# Mutating a nanobody against a Microbacteriaceae peptidase M23 domain-containing protein

Target sequence: MGAAAQDATTAWAWPLTPPWRVLRGFEAPKTHYSAGHRGIDMPAQLADAIHSPTSSTVYFAGMVAGRPVLTLQSSDGLLLSFEPVKTTLAKGEPVARGEEVARVASGGHCDQRCVHFGVRREGEYVSPLLFFGGVPRAVLLPLD

Starting nanobody (VHH) sequence: EVQLVESGGGLVQAGGSLRLSCVASGITDPLYAMAWYRQPPGNERDWVATIIGNQIQYADSVKGRFTVSRDNAKNTLYLQMNSLEPEDTATYYCWDLLRQIWGQGTLVTVSS

Predicted structure:
Amino acid sequence: MGAAAQDATTAWAWPLTPPWRVLRGFEAPKTHYSAGHRGIDMPAQLADAIHSPTSSTVYFAGMVAGRPVLTLQSSDGLLLSFEPVKTTLAKGEPVARGEEVARVASGGHCDQRCVHFGVRREGEYVSPLLFFGGVPRAVLLPLD
Amino acid sequence: EVQLVESGGGLVQAGGSLRLSCVASGITDPLYAMAWYRQPPGNERDWVATIIGNQIQYADSVKGRFTVSRDNAKNTLYLQMNSLEPEDTATYYCWDLLRQIWGQGTLVTVSS
Repeated sequence: MGAAAQDATTAWAWPLTPPWRVLRGFEAPKTHYSAGHRGIDMPAQLADAIHSPTSSTVYFAGMVAGRPVLTLQSSDGLLLSFEPVKTTLAKGEPVARGEEVARVASGGHCDQRCVHFGVRREGEYVSPLLFFGGVPRAVLLPLD
Repeated sequence: EVQLVESGGGLVQAGGSLRLSCVASGITDPLYAMAWYRQPPGNERDWVATIIGNQIQYADSVKGRFTVSRDNAKNTLYLQMNSLEPEDTATYYCWDLLRQIWGQGTLVTVSS
């Protein structure tokens, strides 16, 4: 039934204020040597607010290869990463769905034009778009 | 191979209506993350609307006039365009956000 399934998989809140635009979508690597795209790039400007898509705990906040990164862990164990973003939150802090958790920073391939949002499930990157439509997580579809 | 094919474009007078279709083939049940874009003559593609599952967002320039819908049984995305203005003249494209593929486009011309 839709109501019970949606209680378990409430659609994620979009991380930026509308409009909901995606500049570059998720691209699984086609070969071992191809990087693909490990998330989505959403248009954004420096200092735009980033909101948590779902209730989470801060998993990591810091610099990764010269890029400021925030990673949240959802209650069902997904890892949600944003870059380049700066935050005042520290590892272990709980955050609510829709709560401001970071602001867009400079750096990385997005540098002042976008923010990259990636999702890992059990160590594997999946398209973040799968979570915004209200589909139950227990029946998440394969990307292909 | 996965393909998106738009149709329903044509010539219409200002104030008129058109319904565009985007039919997906080569997949079973297209994913629900789709968008409409349009390219006015001599310009870049502009975002029109995005639909993800049952959530829809429109560009300000088309809110209240355009409506996105989907028929899962037909693997078809629709754009109902009402109260058309000459500024709506463009080639309209559908875009599959998950598969990163564009349709071929359908031309809409709105005469004054």

The starting binder meets target loop residues between W14 and G25, the helical L129 and L130, and the loop from F132 to V135. Numbering is sequential along each chain and follows no antibody scheme. All structures and outcomes are computed; none is measured. Each round mutates the incumbent, the best binder so far, and is compared with it.

## Round 1: Q100L

Binder Q100, in CDR3, lies against target G25 and hydrogen-bonds to its backbone. Introducing Q100L gives no appreciable shift in predicted binding, and the incumbent stays. Leucine touches target G25 and E27, and this packing may offset the lost hydrogen bond.

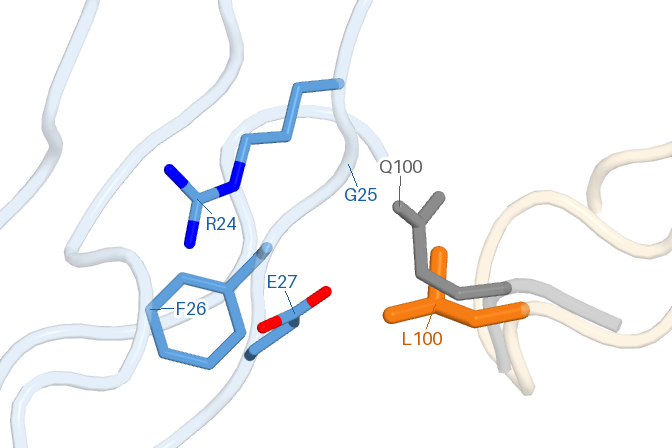
Q100L, with the old side chain gray, the new one orange and target R24, G25, F26 and E27 blue. Dashes in these pictures mark polar contacts in a single prediction; only those that persist from model to model count as bonds in the text.

## Round 2: Q100N

Q100N shortens the same G25-bound side chain but keeps its amide. With it, the target is predicted to find the binder a tighter partner, and the variant becomes the incumbent. N100 hydrogen-bonds to target E27. Binder Y37 gains a bond to the target V22 backbone, while binder Q55 loses one to the target F132 backbone. The benefit may come from this wider rearrangement.

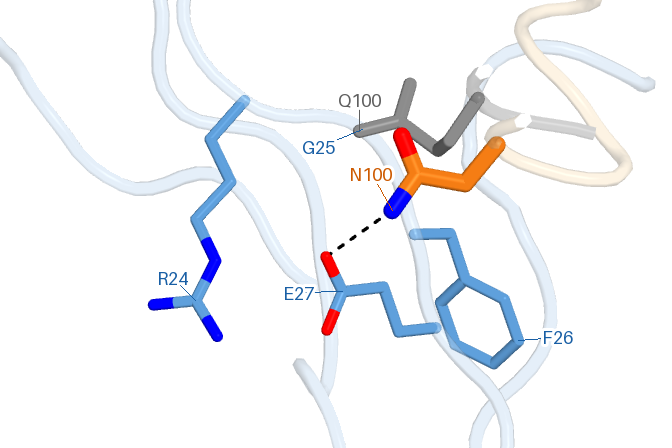
Q100N beside target R24, G25, F26 and E27.

## Round 3: T28Y, I52A, Q55Y, L98M

In CDR2, I52 contacts target W20, L129, F132 and G133, and Q55 shares W20 and G133. CDR3's L98 touches target L130, while CDR1's T28 has no stable partner. For this variant, predicted association is strongly disfavored relative to the incumbent. No reliable complex emerges, possibly because alanine leaves a hydrophobic patch uncovered, though no mutation is isolated.

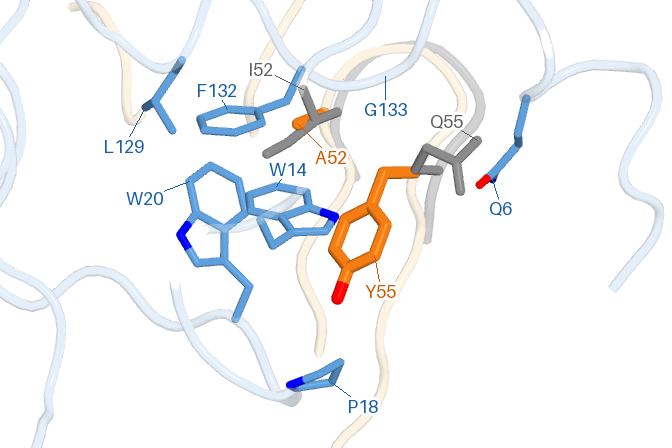
Q55Y and I52A near target W14, W20, L129 and F132.

## Round 4: Y32D, A33T, Q55L, L98G

In CDR1, Y32 hydrogen-bonds to the target L130 backbone and A33 touches target L129. Q55 meets target W20 and G133, and L98 meets target L130. The predicted binding call is a large loss. The binder has no dependable placement; removing two large side chains around L130 is one plausible cause.

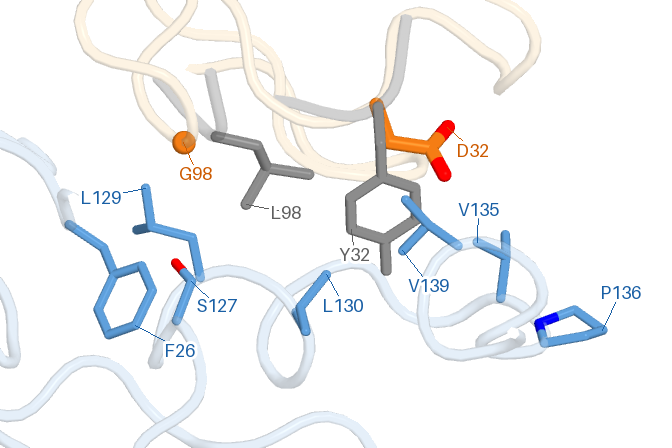
Y32D and L98G laid onto the earlier pose, near target L129, L130 and V135.

## Round 5: I52R, Q55W, W95Q, L97Y

Binder I52 and Q55 cover the patch around target W20. In CDR3, W95 contacts target V22 and R24, and L97 contacts target V22 and L129. Computed binding for the four mutations is much weaker, with no convincing bound arrangement. Added charge and bulk may crowd nonpolar contacts, while W95Q removes a broad packing surface.

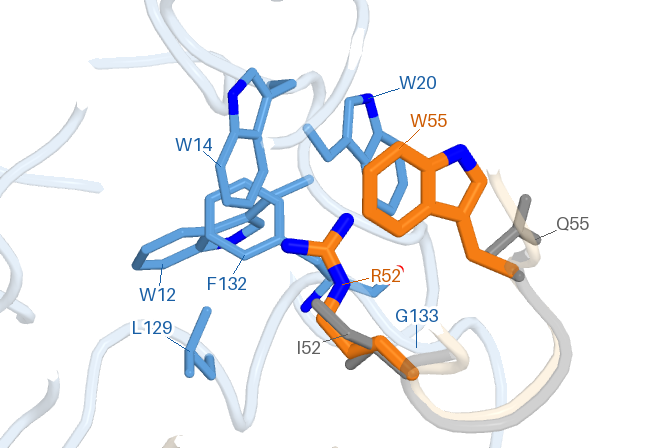
I52R and Q55W laid onto the earlier pose, near target W14, W20 and F132.

## Round 6: D29N, Y32T, I52T, L97V

CDR1's D29 has no lasting contact, while binder Y32, I52 and L97 surround target L129 and L130. Introducing these mutations gives a steep decline in predicted binding. The interface cannot be modelled reliably, but smaller side chains at the contacting positions may leave it underpacked.

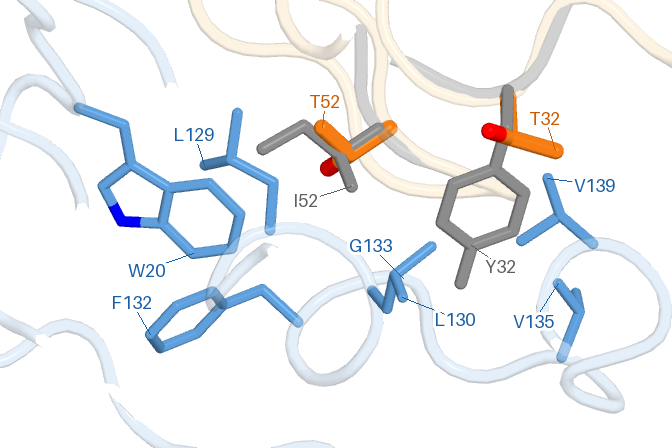
I52T and Y32T laid onto the earlier pose, near target W20, L129, L130 and F132.

## Round 7: T28S, L98K

Binder T28 makes no consistent contact, and L98 rests on target L130. With both mutated, the target is expected to find the binder a looser partner. S28 remains unengaged, and K98 touches target L143 instead of L130. Binder Q57 gains a hydrogen bond to target W20, but Y37 loses its bond to target V22 and I52 leaves target L129. Poorer coverage of the helical leucines may explain the decline.

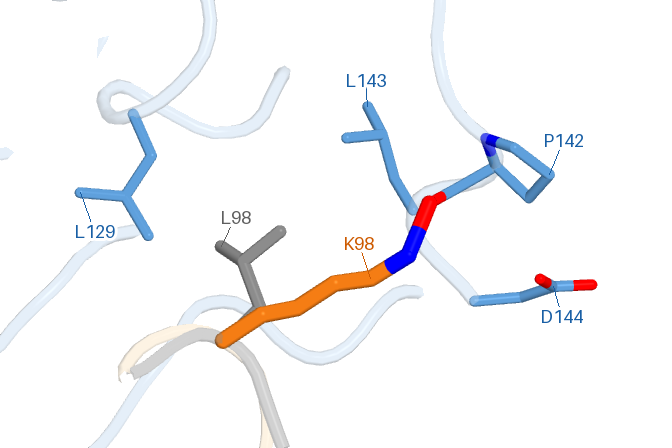
L98K near target L129, P142, L143 and D144, with the old binder laid onto the new pose.

## Round 8: D29I, Y32L, I52V, Q55E

The incumbent still carries only Q100N. Its D29 is unengaged, Y32 contacts target L130, and I52 and Q55 share target W20 and G133. For this variant, predicted association is favored, and it becomes the incumbent.

I29 reaches target V139 and L143, and L32 meets target V135 and V139. V52 sits against target W14, L129 and F132, while E55 hydrogen-bonds to target W14. Broader hydrophobic contact may outweigh the lost backbone hydrogen bonds of binder Y32 and T50, but the credit cannot be divided.

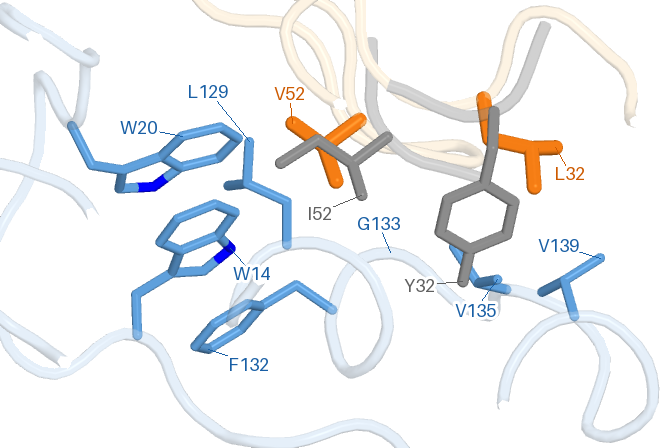
I52V and Y32L among target W14, L129, F132, V135 and V139.

## Round 9: L32F, L98Y

Binder L32 touches target V135 and V139, and L98 touches target L130. The predicted binding call for making both aromatic is a gain, and both mutations are carried forward. F32 spans target L129, L130, G134 and V135, and Y98 covers target S127 and L130. Binder P30 picks up target P136 and Y37 hydrogen-bonds to target R21, although E55 loses its bond to target W14. The rings probably cover the helix more fully.

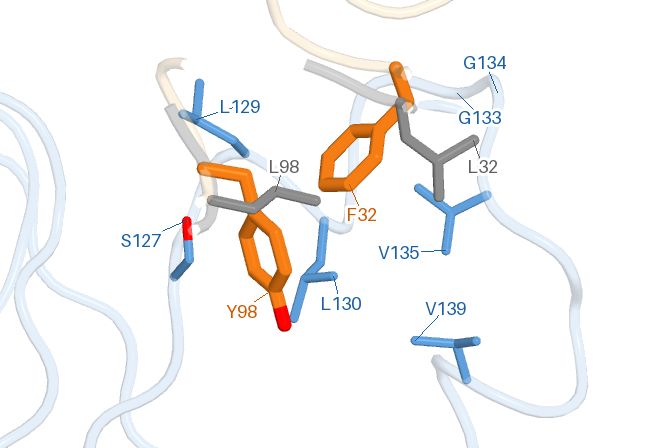
L32F and L98Y around target S127, L129, L130 and V135.

## Round 10: F32L, E55S, L97P, N100G

F32 covers the target's helical leucines, E55 touches target W20, L97 touches target V22, and N100 hydrogen-bonds to target E27. Computed binding after these mutations is far weaker, and no trustworthy pose results. Proline and glycine may disturb CDR3 while the smaller side chains give up packing.

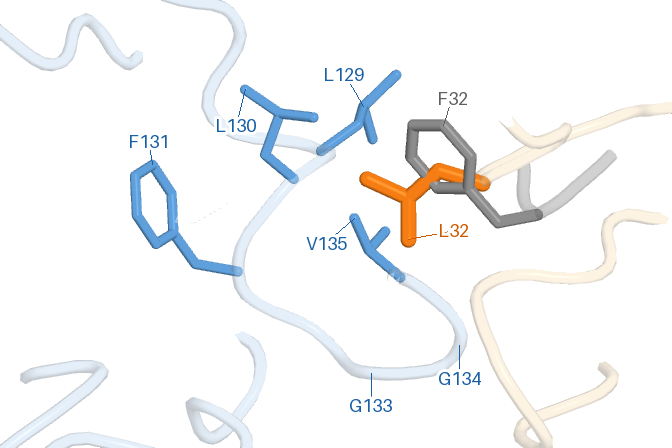
F32L laid onto the earlier pose, near target L129, L130, G134 and V135.

## Round 11: L97I

In the incumbent, L97 contacts only target V22. Introducing L97I improves predicted binding, and the mutation is kept. I97 touches target V22 and L129, and binder Q57 reaches target P18, while N100 loses its bond to target E27. Branching nearer the backbone may fit better here. Leucine also reaches L129 in other variants, so that contact alone does not explain the gain.

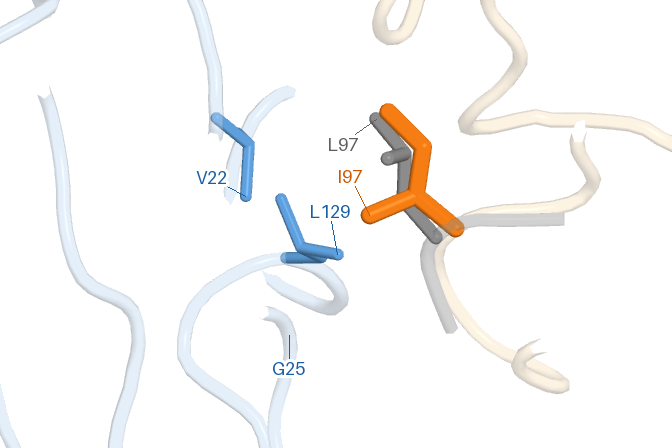
L97I beside target V22, G25 and L129.

## Round 12: P30A, F32V, I97L, Y98R

Binder P30 rests on target P136, while binder F32, I97 and Y98 enclose target L129 and L130. With all four mutated, the target is predicted to find the binder a far looser partner. No reliable interface is obtained. Losing both rings and placing a charge beside the leucines may contribute.

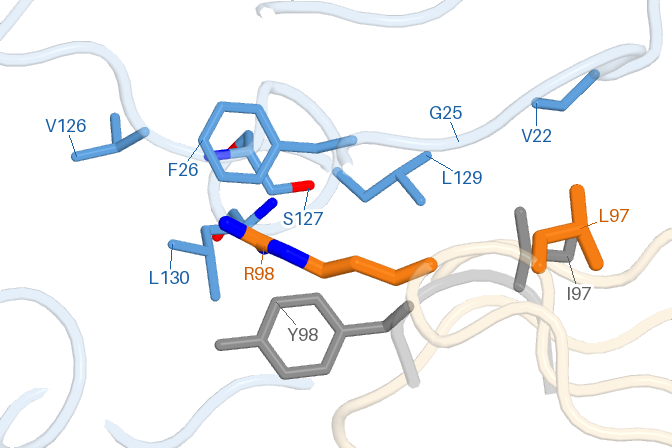
Y98R and I97L laid onto the earlier pose, near target V22, S127, L129 and L130.

## Round 13: I97L, Y98L

I97 contacts target V22 and L129, and Y98 contacts target S127 and L130. With both starting leucines restored, predicted association is strongly disfavored. L97 keeps the same partners, L98 loses S127, and the binder shifts. Despite new hydrogen bonds elsewhere, CDR1 loses contacts with target V139, P136 and L129, suggesting that this CDR3 pair helps seat CDR1.

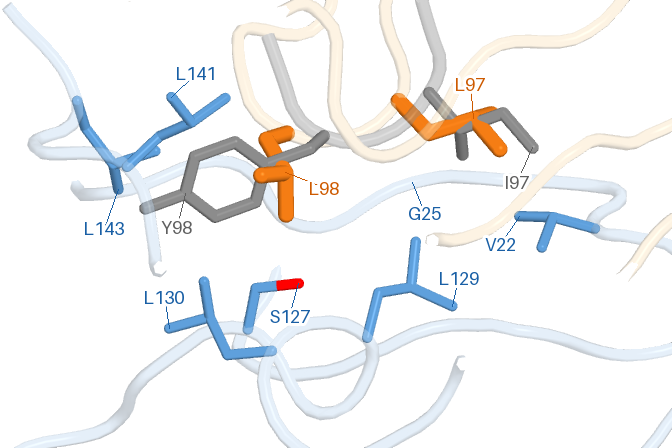
Y98L and I97L near target V22, S127, L129 and L130.

## Round 14: Y58F

Y58, in CDR2, only grazes target P19. The predicted binding call for Y58F is essentially no change, and the incumbent stays. F58 is equally peripheral, so the hydroxyl appears to add little.

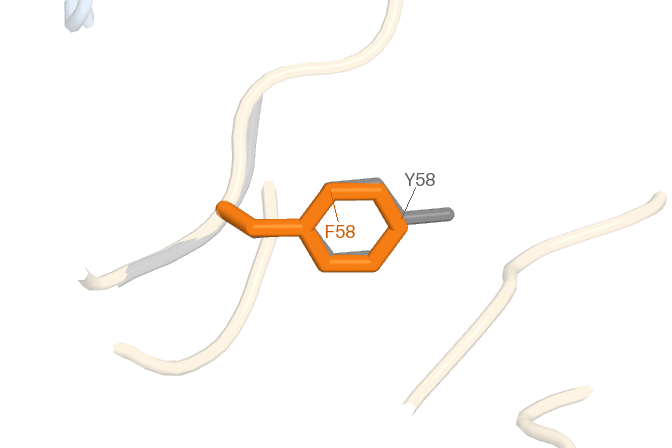
Y58F, with no target residue close enough to be drawn.

## Round 15: Q57K

Q57, in CDR2, lies against target P18 and W20 and hydrogen-bonds to the W20 backbone. Computed binding for Q57K is much weaker, with no credible docked position. Glutamine can both donate and accept hydrogen bonds, and the longer, charged lysine, which only donates, probably cannot reproduce its fit.

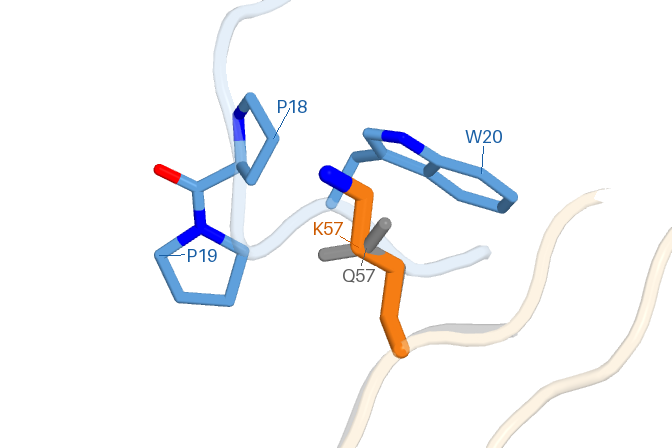
Q57K laid onto the earlier pose, beside target P18, P19 and W20.

## Round 16: A33P

Binder A33 touches target L129. Introducing A33P gives a sharp decline in predicted binding and leaves the pose uncertain. Proline removes a backbone NH and restricts the chain, so it may distort CDR1 or crowd L129.

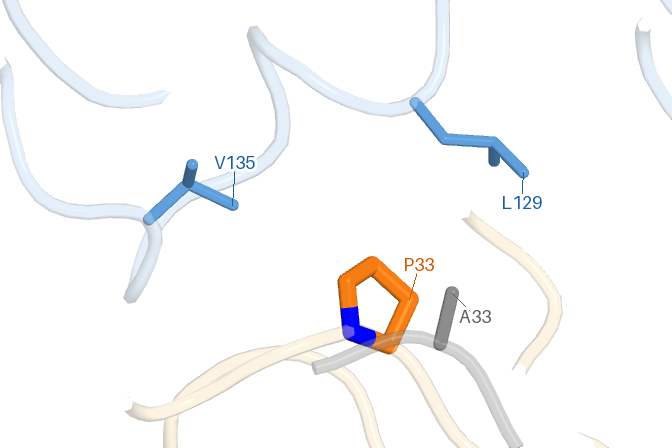
A33P near target L129 and V135.

## Round 17: I29L, Y98V

I29 touches target V139, and Y98 covers target S127 and L130. With both mutated, the target is expected to find the binder a much looser partner. L29 retains V139, but V98 moves to target L129 and L143. Binder P30, Y37 and Q57 also lose contacts. The missing ring is a likely cause, although I29L cannot be excluded.

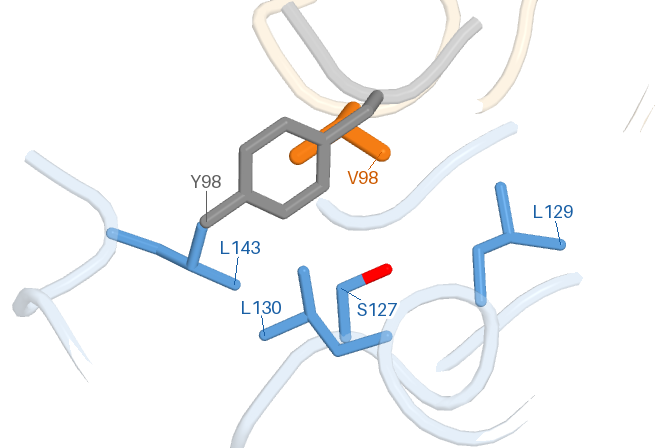
Y98V near target S127, L129, L130 and L143.

## Round 18: Y98F

Y98F removes the hydroxyl from the ring lying on target S127 and L130. Predicted association is on par with the incumbent, which stays. F98 keeps both contacts, suggesting that the ring matters more than the hydroxyl.

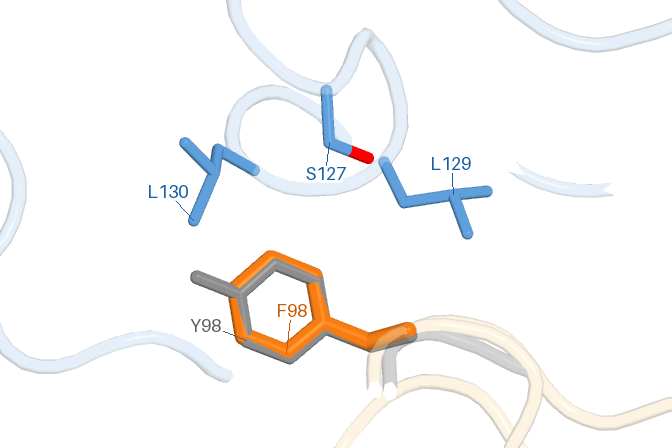
Y98F beside target S127, L129 and L130.

## The final design

The best design is the round 11 variant, carrying D29I, Y32F, I52V, Q55E, L97I, L98Y and Q100N. Its predicted binding is far better than the starting design's, and its interface is modelled with confidence.

Final sequence: EVQLVESGGGLVQAGGSLRLSCVASGITIPLFAMAWYRQPPGNERDWVATIVGNEIQYADSVKGRFTVSRDNAKNTLYLQMNSLEPEDTATYYCWDIYRNIWGQGTLVTVSS

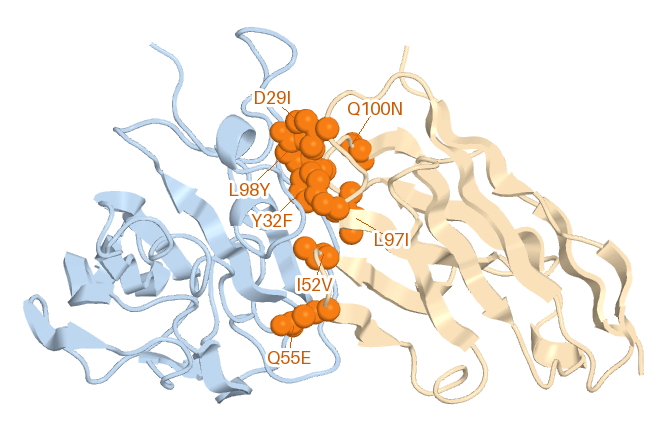
The final complex, with the target pale blue, the binder pale orange and side chains that differ from the start as orange spheres.

## What the target wants

The predictions favor close hydrophobic coverage of target L129 and L130: phenylalanine at binder position 32, alanine at 33, isoleucine at 97, and tyrosine or phenylalanine at 98. Binder I29 and P30 extend this surface to target V139 and P136, and binder V52 fits among target W14, W20 and F132. Support for positions 29, 30, 32 and 52 comes only from combined mutations.

Among polar contacts, the predictions favor glutamine at binder position 57, bonded to the target W20 backbone. Framework Y37 also bonds to target R21, though it is never varied. The hydroxyls at binder positions 58 and 98 appear dispensable.

The clearest things to avoid are lysine at 57 and proline at 33. The predictions also disfavor combinations that remove the rings at 32 or 98, or that put a tiny, polar or charged side chain at 52.